Fitting a nanobody to a clam assembly factor

How does one binding surface cover a greasy patch while satisfying the charges around it? That is the problem posed by this site on the cytochrome c oxidase assembly factor 6 homolog from Mercenaria mercenaria. One helix presents leucines flanked by charged side chains, and beside it lies an acidic stretch that runs into a loop.

The target sequence: MQKSEEAQVSTMSAPPNKQERQKCYVARDAHFKCLEEHNDDIYKCTATLAEFEKNCPKMWVKHFERTRERLLLDKLRQQGRAASNS

The starting binder, a nanobody: QVQLVESGGGLVQPGGSLRLSCVDSRSDEWPSIYNWYRQAPGKERELVAALVSFYRRFYADSVKGRFTISRDNAKNTVYLQMRDLKPEDTAVYYCNLYHEDRYSRTPWGQGTQVTVSS

Backbone model:
Amino acid sequence: MQKSEEAQVSTMSAPPNKQERQKCYVARDAHFKCLEEHNDDIYKCTATLAEFEKNCPKMWVKHFERTRERLLLDKLRQQGRAASNS
Amino acid sequence: QVQLVESGGGLVQPGGSLRLSCVDSRSDEWPSIYNWYRQAPGKERELVAALVSFYRRFYADSVKGRFTISRDNAKNTVYLQMRDLKPEDTAVYYCNLYHEDRYSRTPWGQGTQVTVSS
Repeated sequence: MQKSEEAQVSTMSAPPNKQERQKCYVARDAHFKCLEEHNDDIYKCTATLAEFEKNCPKMWVKHFERTRERLLLDKLRQQGRAASNS
Repeated sequence: QVQLVESGGGLVQPGGSLRLSCVDSRSDEWPSIYNWYRQAPGKERELVAALVSFYRRFYADSVKGRFTISRDNAKNTVYLQMRDLKPEDTAVYYCNLYHEDRYSRTPWGQGTQVTVSS
């Protein structure tokens, strides 16, 4: 029973529930797809950015953007290594 | 097809500065991701800087604070401003454009030689 009291004591925002998470992931994936299709030109993706920021907690948006950037940089590093091994 | 041409390299003393240029002579499109790489003899070609988006720039730790990537949209030119150059910065420098939507990059150019020696 302590879990419900601890949740009530928390005055901070609660984690998204399953339905909220699904809406967030759909909006995230749509936004990242738009960026991919437009070579990261964010000005062509303002509508999907708005939906992404609307449907996801702000910390999650920052986390997903940083993770995507890291994966992109890893890809670019692999391309440099591939040029070296040719 | 995009054709990138690197220039601005040369011989410079330690502590000196150079500005490298990368001109896209075959494209009027706004590219998303311009990249600078360098390769010293016997070493892998390493990513030095990337203009990931309008607001995001990446720099390798070895050049952070000394190198700056920028773009002049009017000239279709990307720059790598290099300051406080060191002998370990000696390499051939390459510019590249990555097309995320096609998971492909532009062909490598000839590069531009930077030599830092006293």

All structures and outcomes here are computed predictions, untested at the bench. Residues are numbered sequentially along each chain, with no antibody numbering scheme, and every mutation is in the binder.

At the start, binder I33, N35, F58 and Y98 cover the target's leucines, helped by framework residues Y37 and L47. The binding loops CDR2 and CDR3 reach the acidic stretch. Each mutant is built from the best design so far and compared with it.

Problem: Y55W, N96A, H99Q and E100D: keep or toss? Binder Y55 hydrogen-bonds to target Y43, while N96 and H99 graze target Q79 and N39, respectively. Binder E100 forms a salt bridge with target R68.

Solution: Toss; predicted binding is far worse, and no reliable pose emerges. Losing the tyrosine hydroxyl or shortening the acid could be responsible, but the effects cannot be separated.

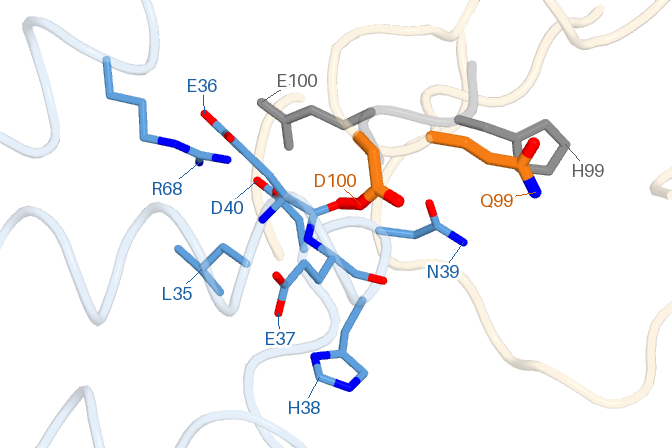
E100D and H99Q near target N39, D40 and R68, with old side chains gray, new ones orange and target residues blue. Here and below, any dashes link polar atoms that lie close in one sampled model; the text follows the consensus of the predictions, so the two can differ.

Problem: Would W30S be a gain or a loss? Binder W30, in CDR1, has no lasting contact with the target.

Solution: Neither one, as modelled, so W30 stays. Serine finds no steady partner either. Some contacts rearrange, with binder I33 moving from target L72 to D40, but the large ring appears dispensable.

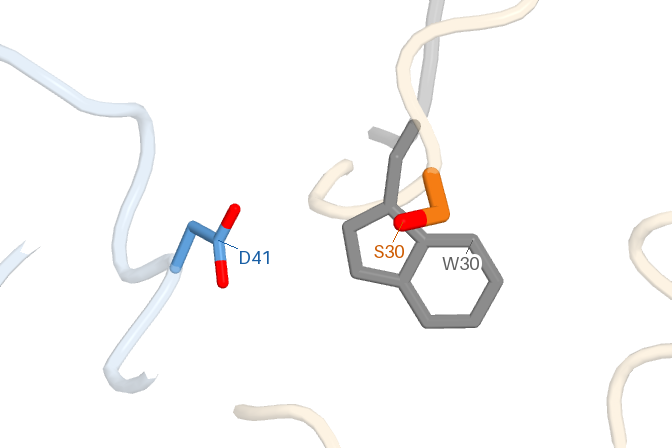
W30S near target D41.

Problem: Before N35D, F58Y and D101E go on an order sheet, are they expected to hurt binding? Binder N35 rests on target L76, F58 rests on target L73, and D101 hydrogen-bonds to target N39.

Solution: Yes, predicted binding suffers badly, and the mutant is dropped. Its placement is uncertain. Burying a new charge against a leucine is one plausible cost.

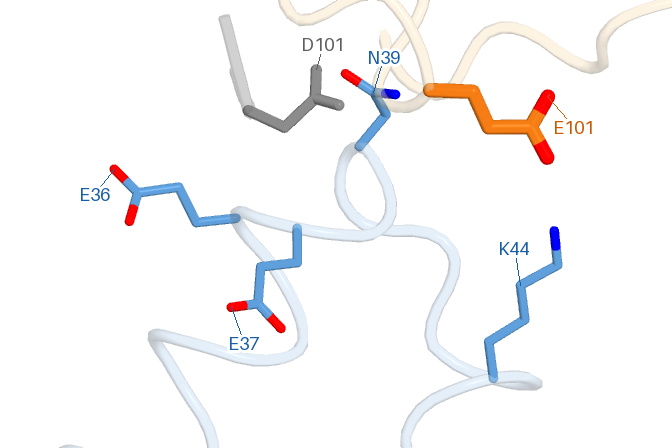
D101E overlaid on the earlier pose, near target E36, E37 and N39.

Problem: Keep or toss S32I, F58V and R105S? Binder S32 brushes target N39, F58 covers target L73, and R105 lies against target Q79.

Solution: Toss; computed binding worsens. There is no dependable structure to inspect, though valine may be too short to cover the leucine as the ring does.

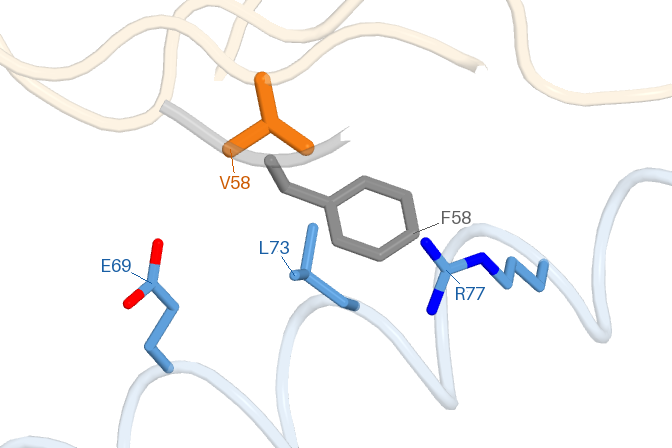
F58V near target E69, L73 and R77.

Problem: Would A50R, F54R and Y98W be a gain or a loss? Binder A50 just reaches target L76, and F54 meets target D41 and Y43. Binder Y98 spans target L72, K75, L76 and Q79.

Solution: A large predicted loss, so the starting design stands. The mutant has no convincing fit, perhaps because the added bulk and charge crowd the leucine patch.

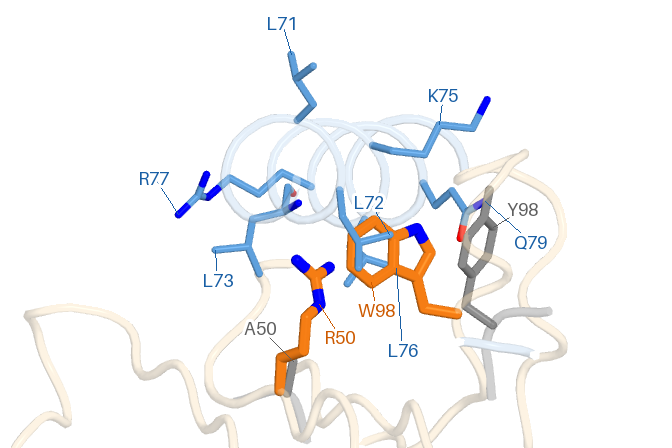
Y98W and A50R overlaid on the earlier pose, near target L72, K75 and L76.

Problem: Does F58Y alone hurt binding? This CDR2 phenylalanine sits against target L73.

Solution: No, it is predicted to be essentially neutral, and F58 stays. Tyrosine keeps the leucine contact and adds a hydrogen bond to target R77, which may only replace bonds to water. The earlier loss with N35D and D101E therefore probably involves those mutations or the combination.

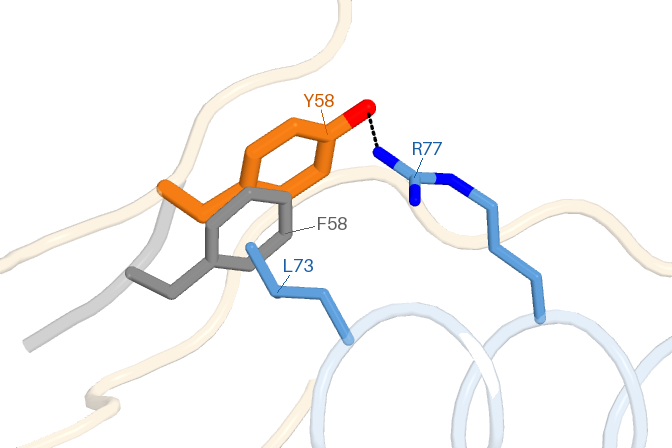
F58Y beside target L73 and R77.

Problem: S32N, F54P and R105S: keep or toss? Binder S32 skims target N39, F54 lies on target D41 and Y43, and R105 leans on target Q79.

Solution: Keep; predicted binding improves, making this the best design so far. Binder S105 hydrogen-bonds to target Q79, P54 retains target D41, and N32 still only skims target N39. Binder Y98 loses touch with target K75. The new bond may help, or proline may stiffen CDR2, but no single mutation can take the credit.

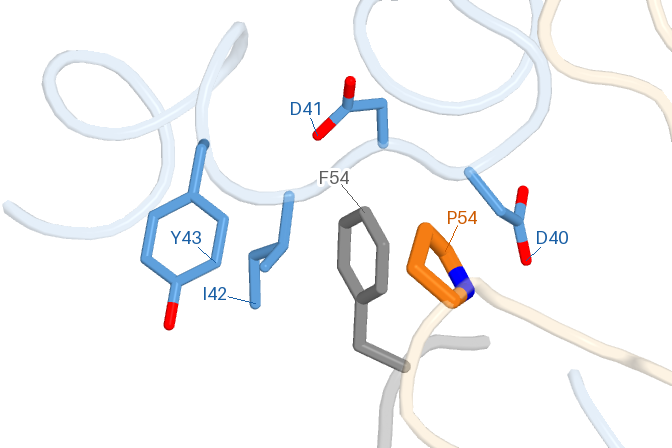
F54P near target D41 and Y43.

Problem: Would N96I be a gain or a loss? Binder N96, at the base of CDR3, makes only glancing contact with target Q79.

Solution: A large loss in the prediction, so N96 stays. No trustworthy pose remains, which so faint a contact does not explain. The asparagine may support the nanobody's own structure, a reading consistent with the mutant containing N96A.

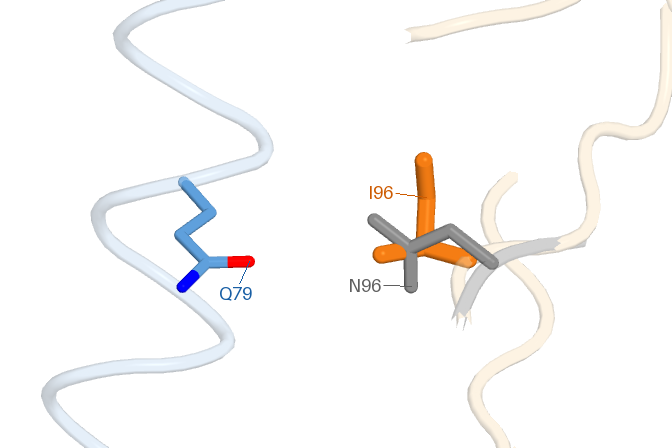
N96I overlaid on the earlier pose, near target Q79.

Problem: Before ordering P31R, should we expect it to hurt binding? Binder P31, in CDR1, touches target D41 and makes a backbone hydrogen bond with target N39.

Solution: Yes, modelled binding suffers, and proline stays. Arginine finds no steady partner, and the pose shifts, bringing binder V52 against target R68 and E69 while Y55 leaves target Y43. The rigid proline may help set the loop's position.

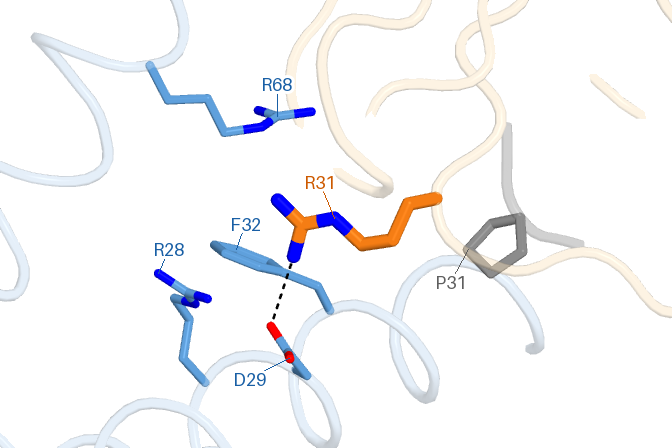
P31R, with the old binder overlaid on the new pose, near target D29, F32 and R68.

Problem: Keep or toss P31K, I33V, A50I and F58I? Binder P31 meets target N39 and D41. Binder I33 and F58 cover target L72 and L73, and A50 grazes target L76.

Solution: Toss; predicted binding falls sharply, with no clear docking arrangement. Reshaping several contacts with the leucines may spoil the fit even though they stay hydrophobic, and losing the proline may add to the cost.

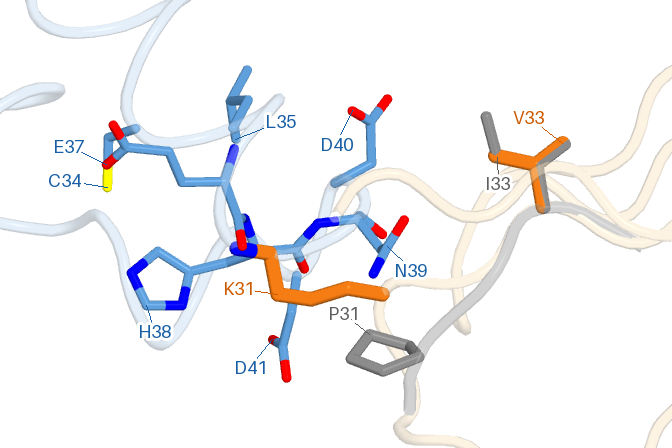
P31K and I33V overlaid on the earlier pose, near target N39, D40 and D41.

Problem: Would N32T, P54Y, F58M and S105T be a gain or a loss? Binder N32 brushes target N39, P54 touches target D41, F58 covers target L73, and S105 hydrogen-bonds to target Q79.

Solution: A large computed loss, so none is carried forward. The mutant overwrites the recently adopted trio and removes the ring at binder position 58, but without a reliable pose the cause stays open.

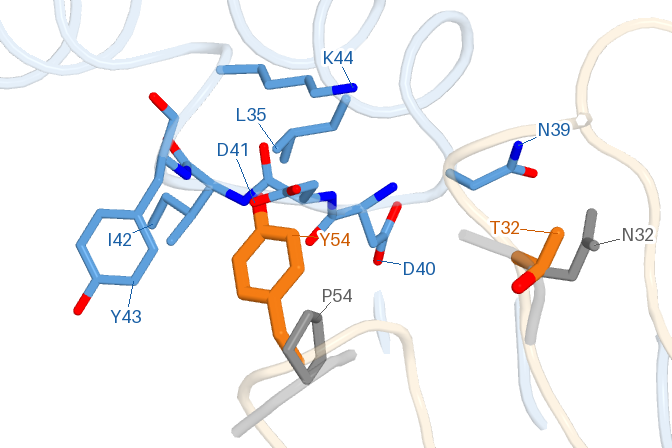
P54Y and N32T overlaid on the earlier pose, near target N39, D41 and Y43.

Problem: Does E100R hurt binding? Binder E100, in CDR3, contacts target E36 and N39 and pairs with target R68, while sitting near the negative charge of target D40.

Solution: No, it is actually predicted to help, and it joins the best design so far. Arginine forms a salt bridge with target D40 and hydrogen-bonds to target N39, though it now has a like charge nearby in target R68. Binder Y98 regains target K75, while P31 loses its bond to target N39. The acidic surroundings probably suit a positive side chain on balance.

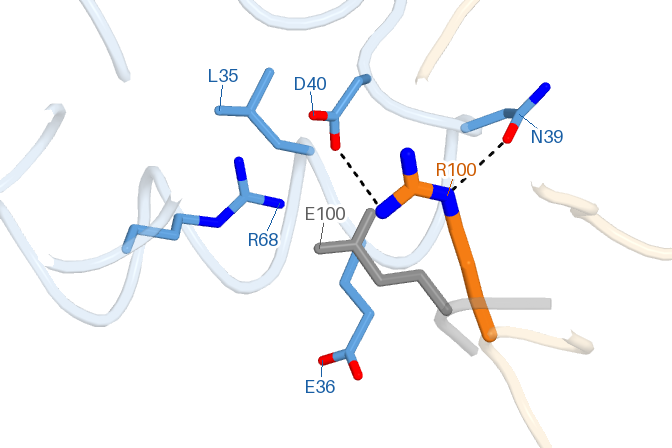
E100R among target N39, D40 and R68.

Problem: Y103D: keep or toss? Binder Y103, also in CDR3, lies against target E36 and hydrogen-bonds to it.

Solution: Either. Predicted binding is about the same, so the design keeps Y103. Aspartate switches partners to form a salt bridge with target K75, apparently an even trade.

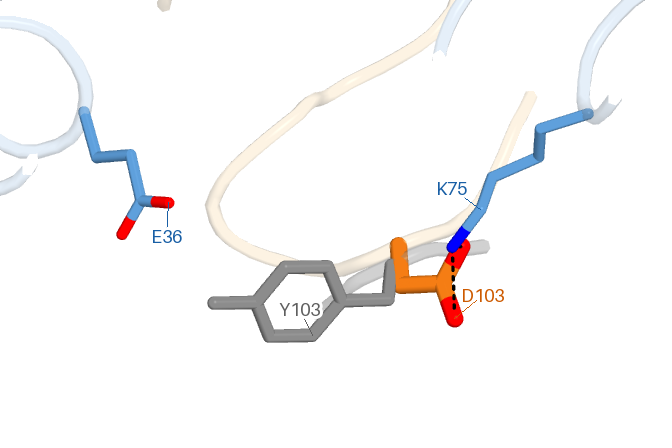
Y103D with target E36 and K75.

Problem: Would S53L, Y98I, R100T and Y103H be a gain or a loss? Binder S53 and R100 both engage target D40, Y98 covers target L72, K75 and L76, and Y103 bonds to target E36.

Solution: A predicted loss, and the mutant is set aside. Binder L53, I98 and H103 make only faint contacts. Binder T100 hydrogen-bonds to target N39, as W30 and N32 now do, but those bonds seem unable to repay the lost salt bridge and aromatic packing.

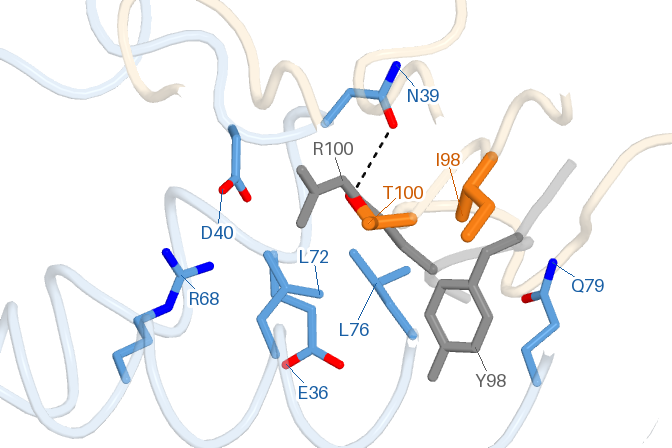
R100T and Y98I near target N39, D40, L72 and L76.

Problem: Before N35L, A50Q and V52P go on an order sheet, are they expected to hurt binding? Binder N35 rests on target L76, which A50 just reaches, and V52 brushes target N39, D40 and L72.

Solution: Yes, computed binding suffers greatly, and all are discarded. The complex has no well-defined arrangement. Proline could distort the backbone entering CDR2, or glutamine could be too large for the space alanine occupies.

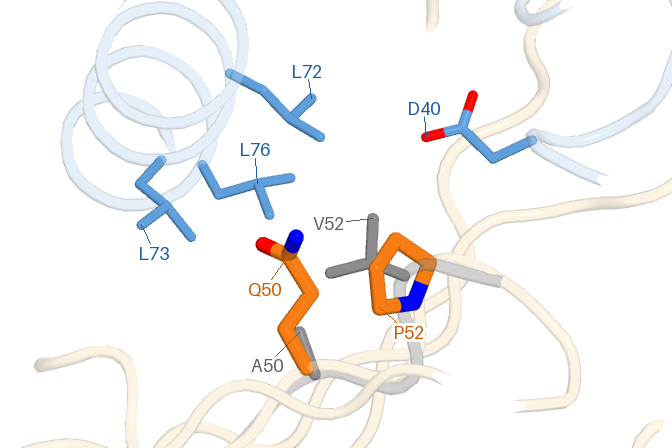
V52P and A50Q overlaid on the earlier pose, near target D40, L72 and L76.

Problem: Keep or toss Y55I, F58R and Y98D? Binder Y55 lies on target D41 and Y43, while F58 and Y98 together cover target L72, L73, K75 and L76.

Solution: Toss; predicted binding is much worse, with no credible pose. The mutant removes aromatic rings and puts charges where the leucines need cover, probably an expensive combination.

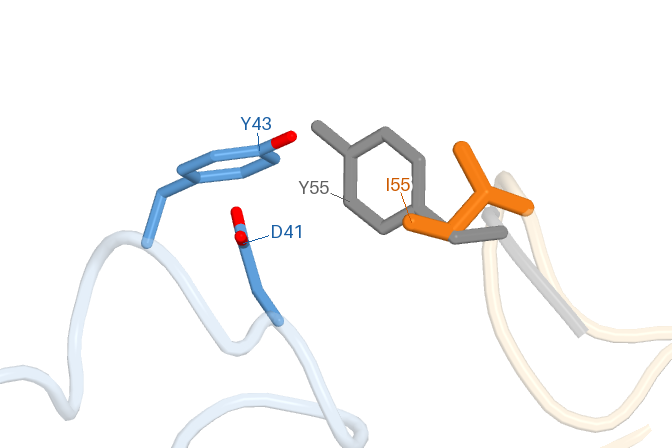
Y55I overlaid on the earlier pose, near target D41 and Y43.

Problem: Would S53G, D101R, Y103D and S104R be a gain or a loss? Binder S53 touches target D40 and Y103 bonds to target E36. Binder D101 and S104 have no steady partners in this design.

Solution: A predicted gain, and all are kept. Binder D103 pairs with target K75, G53 grazes target N39 and D40, R101 grazes target E36 and E37, and R104 has no lasting contact. Binder V52 and R100 now reach target L72 and P54 settles on target D41, though R100 loses its hydrogen bond to target N39. Since Y103D alone is neutral, the benefit probably needs the other mutations, perhaps through a more adaptable CDR2 or more positive charge near the target's acids.

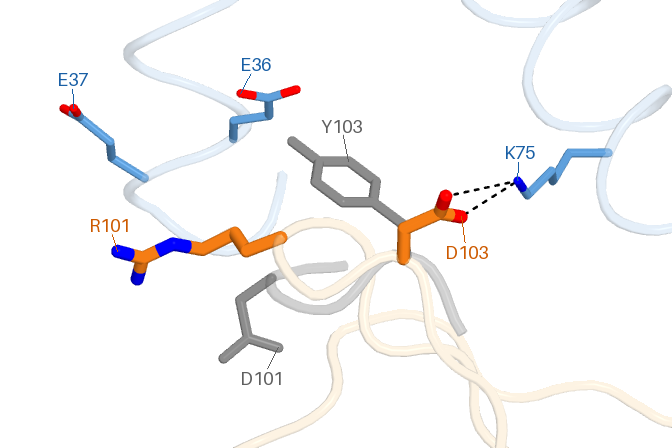
Y103D and D101R near target E36, E37 and K75.

This mutant is the best design overall, carrying S32N, S53G, F54P, E100R, D101R, Y103D, S104R and R105S. It is predicted to bind far better than the start, with moderate confidence in the modelled interface.

Its sequence: QVQLVESGGGLVQPGGSLRLSCVDSRSDEWPNIYNWYRQAPGKERELVAALVGPYRRFYADSVKGRFTISRDNAKNTVYLQMRDLKPEDTAVYYCNLYHRRRDRSTPWGQGTQVTVSS

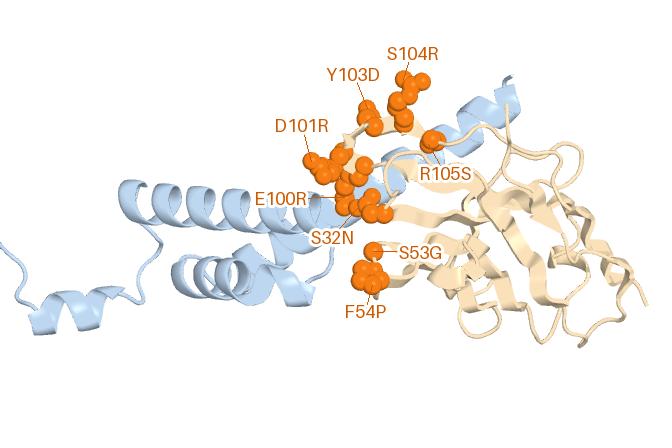
The whole final complex, with the target pale blue, the binder pale orange and side chains that differ from the start as orange spheres.

So what does this target want? The predictions favor a close, largely hydrophobic cover for target L72, L73 and L76, supplied by binder I33, N35, Y37, L47, V52, F58 and Y98. Phenylalanine and tyrosine both serve at binder position 58. Framework residues E44, R45 and W108 hold the far end of the helix, although no mutant tests them.

Around that patch, the predictions favor matched polar partners: binder R100 for target D40, R56 for target E69, D103 for target K75, and S105 for target Q79. Only the arginine at position 100 shows a gain on its own, and an extra hydrogen bond or salt bridge can be merely neutral.

They disfavor arginine in place of binder P31 and isoleucine in place of N96. Less certainly, since the evidence comes from combined mutations, they argue against enlarging binder A50, removing the rings at positions 58 and 98, or pushing charge into the middle of the leucine patch.